The target is the probable chemoreceptor glutamine deamidase CheD from Fluviispira.

Target sequence: MKSFFLYPGHAYVTNEPTTISTVLGSCVAVALFCPDKKIGGLNHFLLPRPLEENDSSLKYGCNAIHFLLNKLREELKGETCKIEAKFYGGGNIIGANIFKESVGELNIEMAFMELEKLKIPVIDFNVGGNLSRRIKFITNTFEVFHEFVG

The starting design is a helical minibinder of 91 residues: ERFESYEELERLQDEFIDKFSELIEDKYEDLEYEDDEEDFEEMEEELEQVWKIFDILIAKMYQQVKKQKDIEDVKKDYEEYIEELKKLIEK

The two are predicted to dock like this:
Amino acid sequence: MKSFFLYPGHAYVTNEPTTISTVLGSCVAVALFCPDKKIGGLNHFLLPRPLEENDSSLKYGCNAIHFLLNKLREELKGETCKIEAKFYGGGNIIGANIFKESVGELNIEMAFMELEKLKIPVIDFNVGGNLSRRIKFITNTFEVFHEFVG
Amino acid sequence: ERFESYEELERLQDEFIDKFSELIEDKYEDLEYEDDEEDFEEMEEELEQVWKIFDILIAKMYQQVKKQKDIEDVKKDYEEYIEELKKLIEK
Repeated sequence: MKSFFLYPGHAYVTNEPTTISTVLGSCVAVALFCPDKKIGGLNHFLLPRPLEENDSSLKYGCNAIHFLLNKLREELKGETCKIEAKFYGGGNIIGANIFKESVGELNIEMAFMELEKLKIPVIDFNVGGNLSRRIKFITNTFEVFHEFVG
Repeated sequence: ERFESYEELERLQDEFIDKFSELIEDKYEDLEYEDDEEDFEEMEEELEQVWKIFDILIAKMYQQVKKQKDIEDVKKDYEEYIEELKKLIEK
């Protein structure tokens, strides 16, 4: 089986069975999957939204989720599929936040809101906490292995 | 309100993230098709340490603005953080 390490600010979709690995602190990774075709992809975003709406960088979750969905649809070649989501991360790894919300919390909120707008069901998630996570996503089975590191 | 500080913090984080991404892409261009599971795990562990440091530094920048540090002092610290990441990556 292929292995691939996904960098922050990137997304990857493949029709080949692949293990996609990444490490998350306050960042969030969203996995999208089509059960009928057994095709999936993963992103890794850092911040929820850009200050300027014309900034299309994938480091922003609102852009990264739509990009991942569009790439998955391209792999589906126009066929309709009920897409499912899982997502992980959004921790507060420094432990102190004297402001209302951490970056991790903002990323988590954005992910839930955006997937709801897209009408994509979130069937699993593991978010928050005070530790980084190592994630391994299996693209053709939708399995996600996650463990705390640190 | 403190939200005006959030806007400037987000701008600084964007600049830091962009520079970090450039450094990583320059060093680790093609990570697809790892042939040896042991070599892939070793590379994965190395990148894990870099990512942990990166995430800690992003969070520290966030806190420094909230501690009423001057924005120019935050920019100076951010430049030092970039230099530390360069040294770590170059190993």

The site spans strands and loops of the target. On one side, F5, Y7, P8 and V23 form a largely hydrophobic patch beside R134. The G25 and S26 loop offers backbone hydrogen bonds, while other loops present L46, L47, L51, K59, I93, I94 and F99. The binder lays its first two helices across this surface.

All structures and outcomes here are computed predictions, with no affinity measurements behind them. Each candidate is made from the incumbent, the best design so far, and compared with it. Edited positions always belong to the binder.

What happens with E to M at position 41 and K to R at position 52, both in helix 2? E41 has no lasting contact with the target, and K52 only grazes the target's I93, S132 and G150.

Result: Predicted binding is essentially unchanged, and the starting design stays. M41 finds no partner, and R52 brushes target S132, V149 and G150, so neither edit seems to add much.

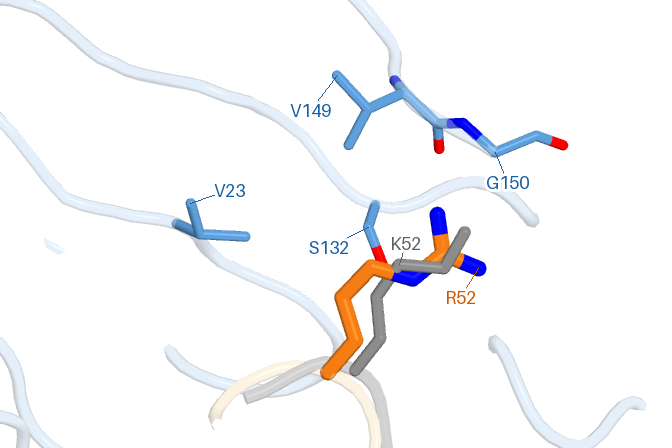
K to R at position 52 is shown with the old side chain in gray, the new one in orange and target V23, S132, V149 and G150 in blue. The close-ups each come from a single predicted structure, whose polar contacts are dashed; the text goes by what most predictions agree on, which may be fewer bonds.

How about I to V at position 17 in helix 1, with F to N at position 54 in helix 2? Both original residues rest against target L46, and I17 also meets target K59.

Result: A predicted loss, and the edits are dropped. The candidate cannot be placed reliably on the target. Shrinking one hydrophobic side chain and making the other polar may leave target L46 poorly covered.

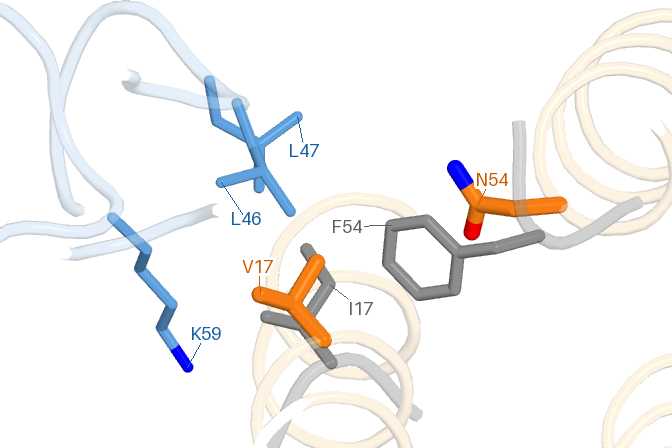
I to V at position 17 and F to N at position 54 are overlaid on the earlier design's pose, beside target L46, L47 and K59.

What follows from S to R at position 21 in helix 1 and D to Q at position 55 in helix 2? S21 has no regular partner, while D55 touches target G25, S26 and I93 and hydrogen bonds to S26.

Result: A predicted gain makes this the incumbent. R21 lies against target Y7 and H10, hydrogen bonding to the latter. Q55 hydrogen bonds to the target backbone at V23, G25, S26 and C27. Glutamine reaches farther than aspartate and both donates and accepts hydrogen bonds, which plausibly suits this loop, though either edit could be responsible.

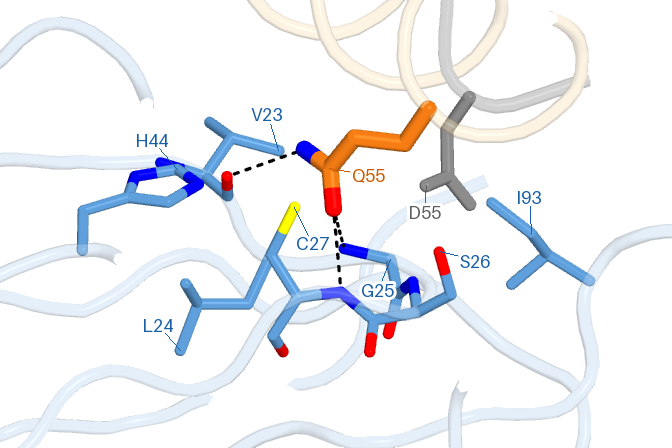
D to Q at position 55 is shown with target V23 through C27, H44 and I93.

Now take F to Y at position 40 and W to V at position 51, both in helix 2. F40 skims target F4, and W51 covers target F5, Y7, P8 and V23. Which way does this go?

Result: The pair brings a predicted gain and is kept. V51 touches target F5 and P8, and Y40 lightly meets target S3 through F5. The binder shifts, so that its D14 hydrogen bonds to target Y60 and its D18 forms a salt bridge with target K59. Removing the bulky tryptophan may let the helices settle better, but that edit is not tested alone.

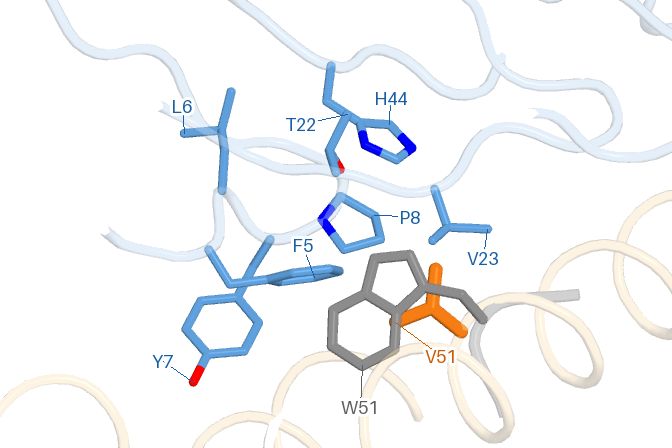
W to V at position 51 appears among target residues including F5, Y7, P8 and V23.

What do F to I at position 54 and Y to W at position 62 do? In helix 2, F54 sits against target P8 and L46, and Y62 against target V103 and L106.

Result: The predicted loss is large, and the incumbent stands. No dependable binding arrangement emerges. Isoleucine may cover less surface than the ring it replaces, or tryptophan may fit poorly against the target helix.

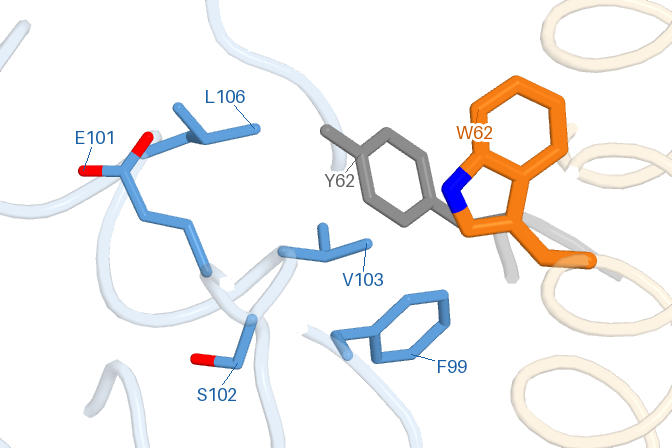
Y to W at position 62 is drawn near target F99, V103 and L106.

Suppose the only edit is I to Y at position 56, where helix 2 leans on target I93. What would you expect?

Result: This gives a predicted loss, so isoleucine stays. Y56 contacts target I94 in place of I93, suggesting that the smaller aliphatic side chain fits this loop better than a long ring with a polar tip.

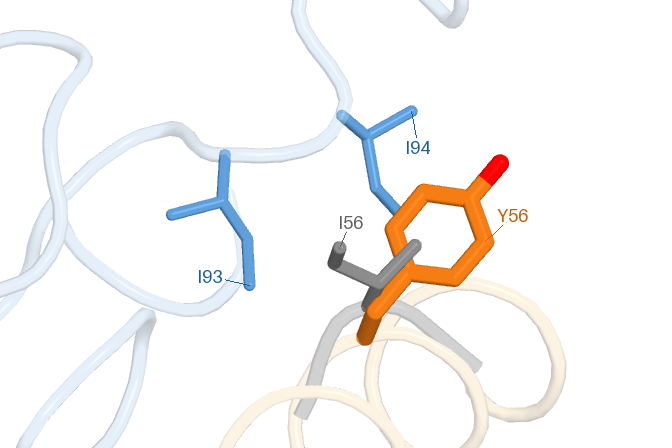
I to Y at position 56 is shown beside target I93 and I94.

And K to L at position 52? This helix 2 lysine currently lies against target V23, S132 and V149.

Result: Leucine earns a predicted gain and is carried forward. It keeps the contacts with target V23 and S132, and the binder's V51 now reaches V23 too. A hydrophobic side chain probably suits this spot because it packs without the cost of partly burying a charge.

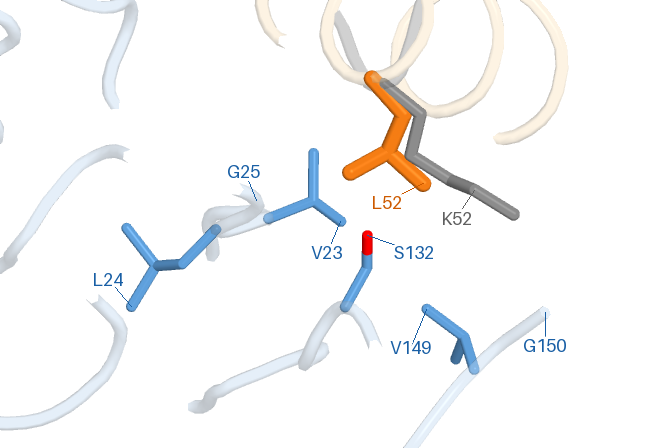
K to L at position 52 is shown with target V23, S132 and V149.

What comes of E to L at position 10, E to I at position 25 and E to K at position 48? In helix 1, E10 touches target L51, while E25 meets target Y7 and hydrogen bonds to H10. In helix 2, E48 touches target V23 and forms a salt bridge with R134.

Result: A large predicted loss rules the candidate out. L10 still touches target L51, but I25 gives up the hydrogen bond, and K48 puts a positive charge beside target R134. Repulsion is a likely contributor, even though the binder's E45 takes over the salt bridge.

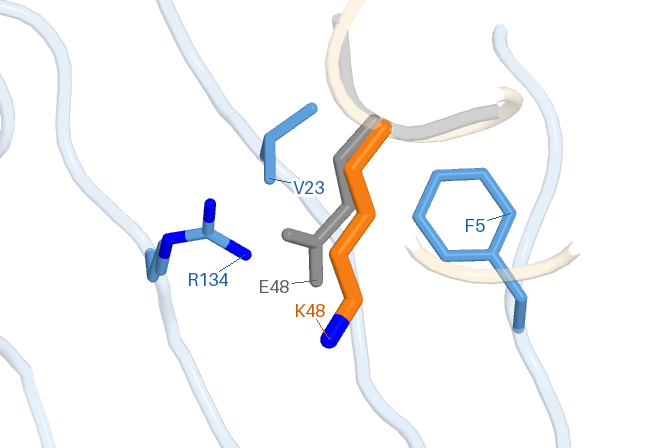
E to K at position 48 is drawn with target F5, V23 and R134.

How does the binder fare with E to Q at position 10 and A to M at position 59? E10 contacts target L51, and A59, in helix 2, contacts target I94.

Result: It takes a predicted loss, and neither edit is kept. Q10 retains its contact, while M59 spreads across target S26, N92, I93, I94 and V103. Extra contacts need not mean a better fit: methionine may crowd the loops, or the charge removed at position 10 may matter.

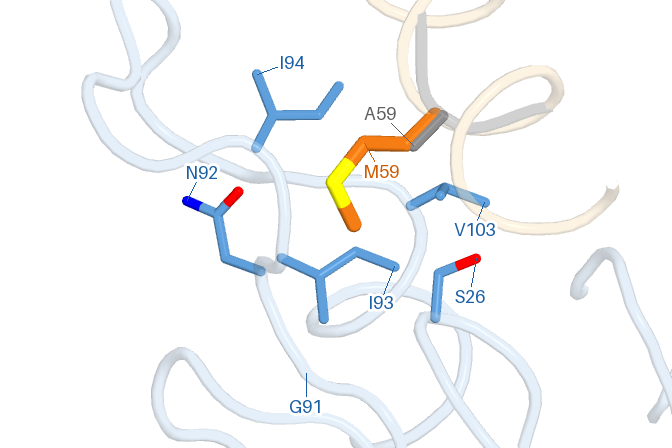
A to M at position 59 appears among target S26, N92, I93, I94 and V103.

Consider E to K at position 48, K to Q at position 60 and K to R at position 66, all in helix 2. E48 pairs with target R134, K60 grazes target I94, and K66 rests on target F99. What is the effect?

Result: There is a large predicted loss, and the incumbent remains. K48 touches target V23 and V149 without a salt bridge, and Q60 still grazes I94. R66 now meets target L51, which suggests a rearranged interface. The charge reversal is again a suspect, though not isolated.

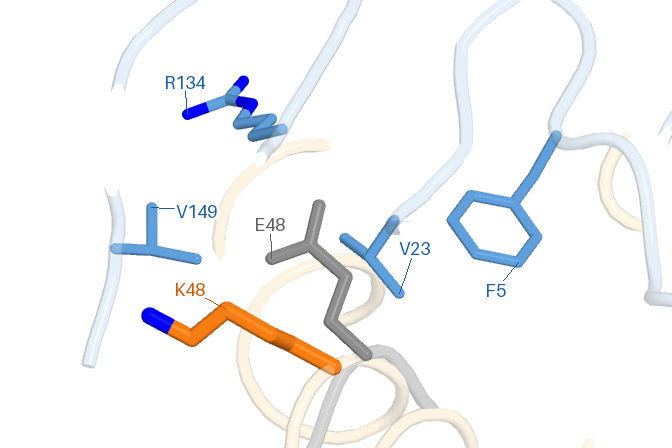
E to K at position 48 is shown near target F5, V23, R134 and V149.

What about L to F at position 47 with E to V at position 48? In helix 2, L47 lies on target F5 and Y7, and E48 on target V23 and R134.

Result: The candidate is set aside with a predicted loss. F47 keeps the same partners, but V48 holds only target V23, and the binder's E25 loses its hydrogen bond to target H10. Hydrophobic contact apparently fails to replace these polar interactions.

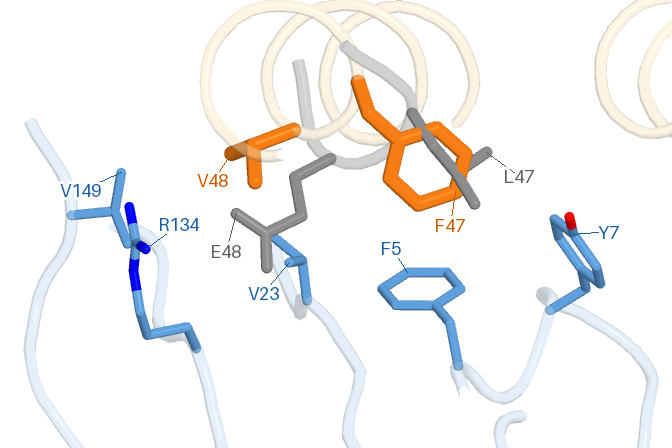
L to F at position 47 and E to V at position 48 are drawn with target F5, Y7, V23 and R134.

Where do F to M at position 20, Y to F at position 40 and K to E at position 67 lead? F20 in helix 1 has no persistent target contact, Y40 brushes target S3 and F4, and K67, in the loop after helix 2, touches target I98 and F99.

Result: They lead to a predicted gain and a new incumbent. M20 has no steady partner, F40 settles on target S3, and E67 touches target F99. The binder's Y28 also meets target Y7, and its Y33 makes a backbone hydrogen bond with target S3. These contacts do not single out a cause.

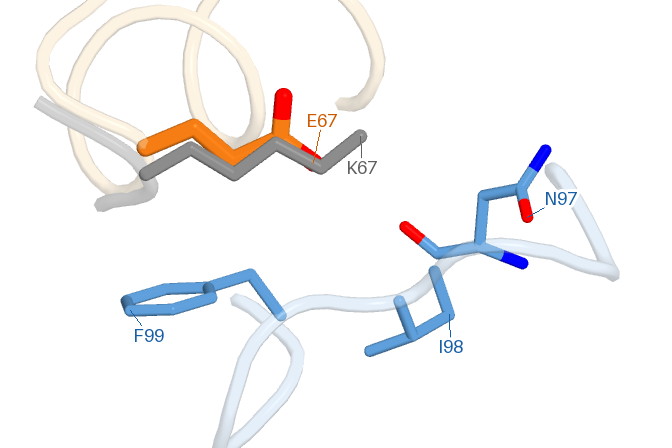
K to E at position 67 is shown beside target N97, I98 and F99.

What does E to Q at position 67 do by itself, given that this loop glutamate touches target F99?

Result: The prediction is about level, so E67 stays. Q67 only skims target I98, while the binder's K66 picks up target F99. A negative charge here seems dispensable.

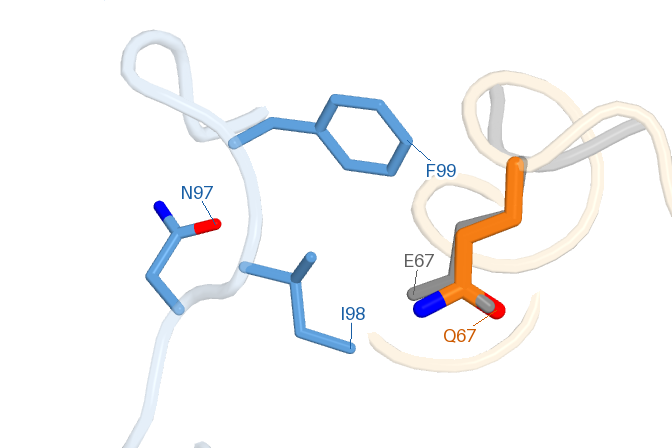
E to Q at position 67 is shown beside target N97, I98 and F99.

Next come L to K at position 9, E to N at position 32 and K to E at position 76. In helix 1, E32 touches target F4 and forms a salt bridge with target K2. Neither L9 in helix 1 nor K76 in helix 3 has a regular target partner. How does this compare?

Result: All three are adopted on a predicted gain. N32 keeps target F4 and trades the salt bridge for a hydrogen bond to the backbone of target F5. That may secure the strand edge, although the other edits could act through the binder's fold or charge distribution.

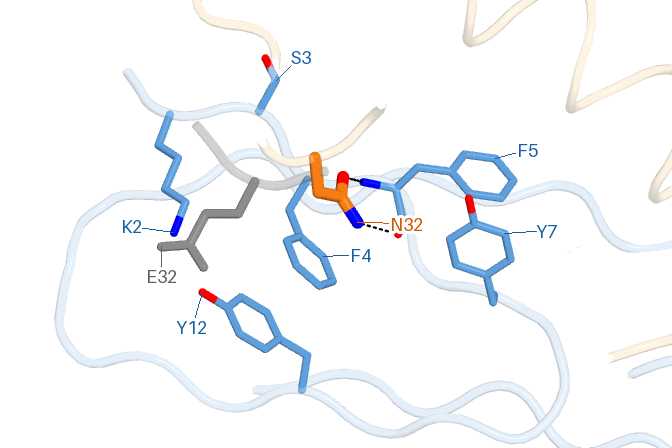
E to N at position 32 appears with target K2 through F5, Y7 and Y12.

What would you predict for R to H at position 21, E to F at position 48 and I to L at position 58? R21 hydrogen bonds to the backbone of target G9 and sits near the like-charged K59. E48 pairs with target R134, and I58 in helix 2 touches target L46.

Result: A large predicted loss leaves the incumbent in place. H21 bonds to the backbone of target P8, and L58 keeps target L46. F48 lies against target V23 and R134 but cannot balance the arginine's charge. That probably contributes, even with the binder's E45 pairing with it instead.

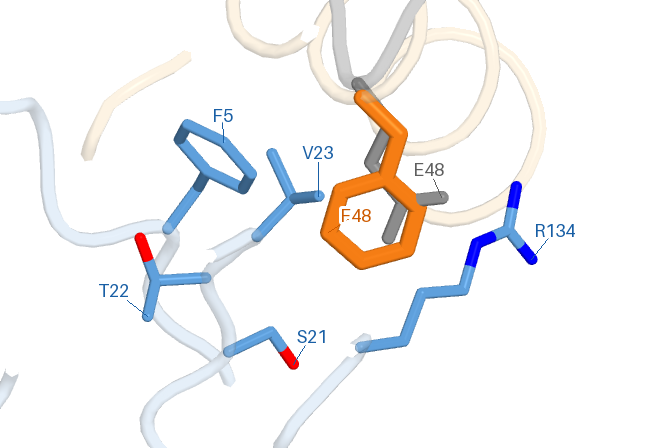
E to F at position 48 is drawn with target F5, S21, V23 and R134.

How do E to Y at position 25 and N to Y at position 32 play out in helix 1? E25 hydrogen bonds to target H10, and N32 to the backbone of target F5.

Result: Together they produce a predicted loss and are discarded. Y25 still touches target Y7 and H10, and Y32 target F4, but both hydrogen bonds disappear, which may explain the decline.

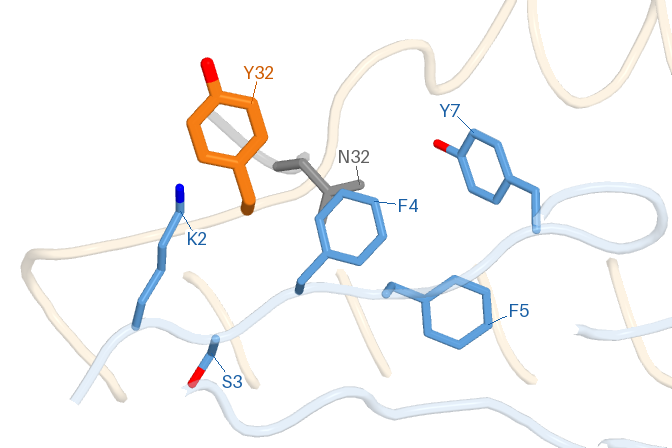
N to Y at position 32 is shown with target K2 through F5 and Y7.

What happens with L to I at position 31, where helix 1 rests on target F5?

Result: No appreciable change is predicted, and leucine is retained. I31 touches target F5 and Y7, and either aliphatic shape seems acceptable.

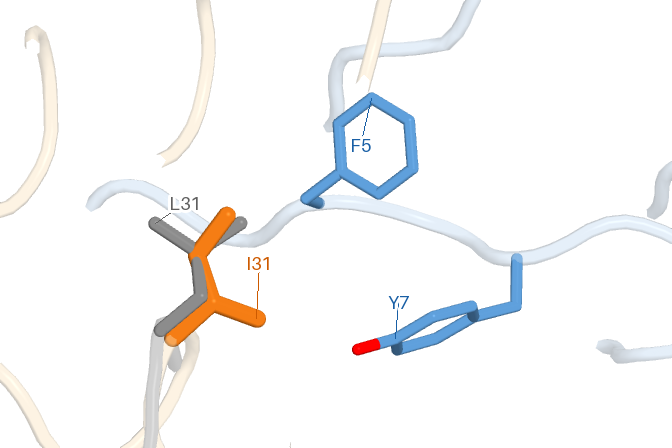
L to I at position 31 is drawn beside target F5 and Y7.

The best design overall is the incumbent, with a large predicted gain over the start. It carries K9, M20, R21, N32, V51, L52, Q55, E67 and E76, with position 40 back at its original phenylalanine.

Final sequence: ERFESYEEKERLQDEFIDKMRELIEDKYEDLNYEDDEEDFEEMEEELEQVVLIFQILIAKMYQQVKEQKDIEDVKEDYEEYIEELKKLIEK

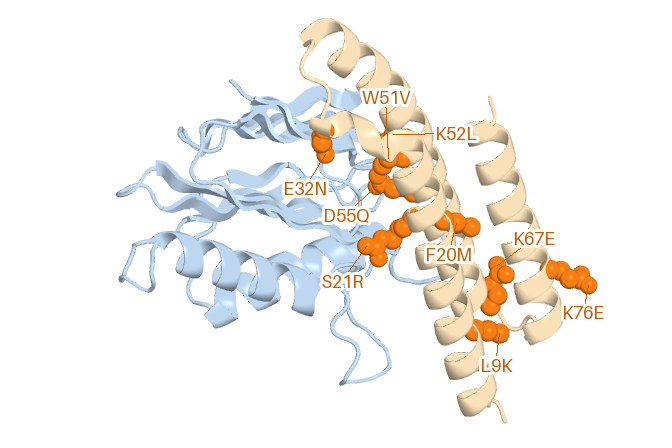
The whole final complex shows the target in pale blue and the binder in pale orange, with side chains that differ from the start as orange spheres.

So what does this target want? The predictions favor well-placed polar groups: glutamine at position 55 for the target backbone from V23 to C27, and glutamate at 48 for target R134. Along helix 1, they favor hydrogen bonding side chains at 21, 25 and 32, while the unedited aspartates at 14 and 18 pair with target K59. These preferences are inferred from contacts and combined edits.

Single edits support leucine at 52 against target V23 and isoleucine at 56 against target I93. With less certainty, the predictions favor small side chains at 51 and 59, phenylalanine at 54 and tyrosine at 62. Positions 31 and 67 tolerate the conservative edits tried.

The things to avoid are extra bulk at 56 or 59, hydrophobic or aromatic replacements that remove hydrogen bonds, and above all giving up the glutamate at 48, since every candidate that does so shows a predicted loss.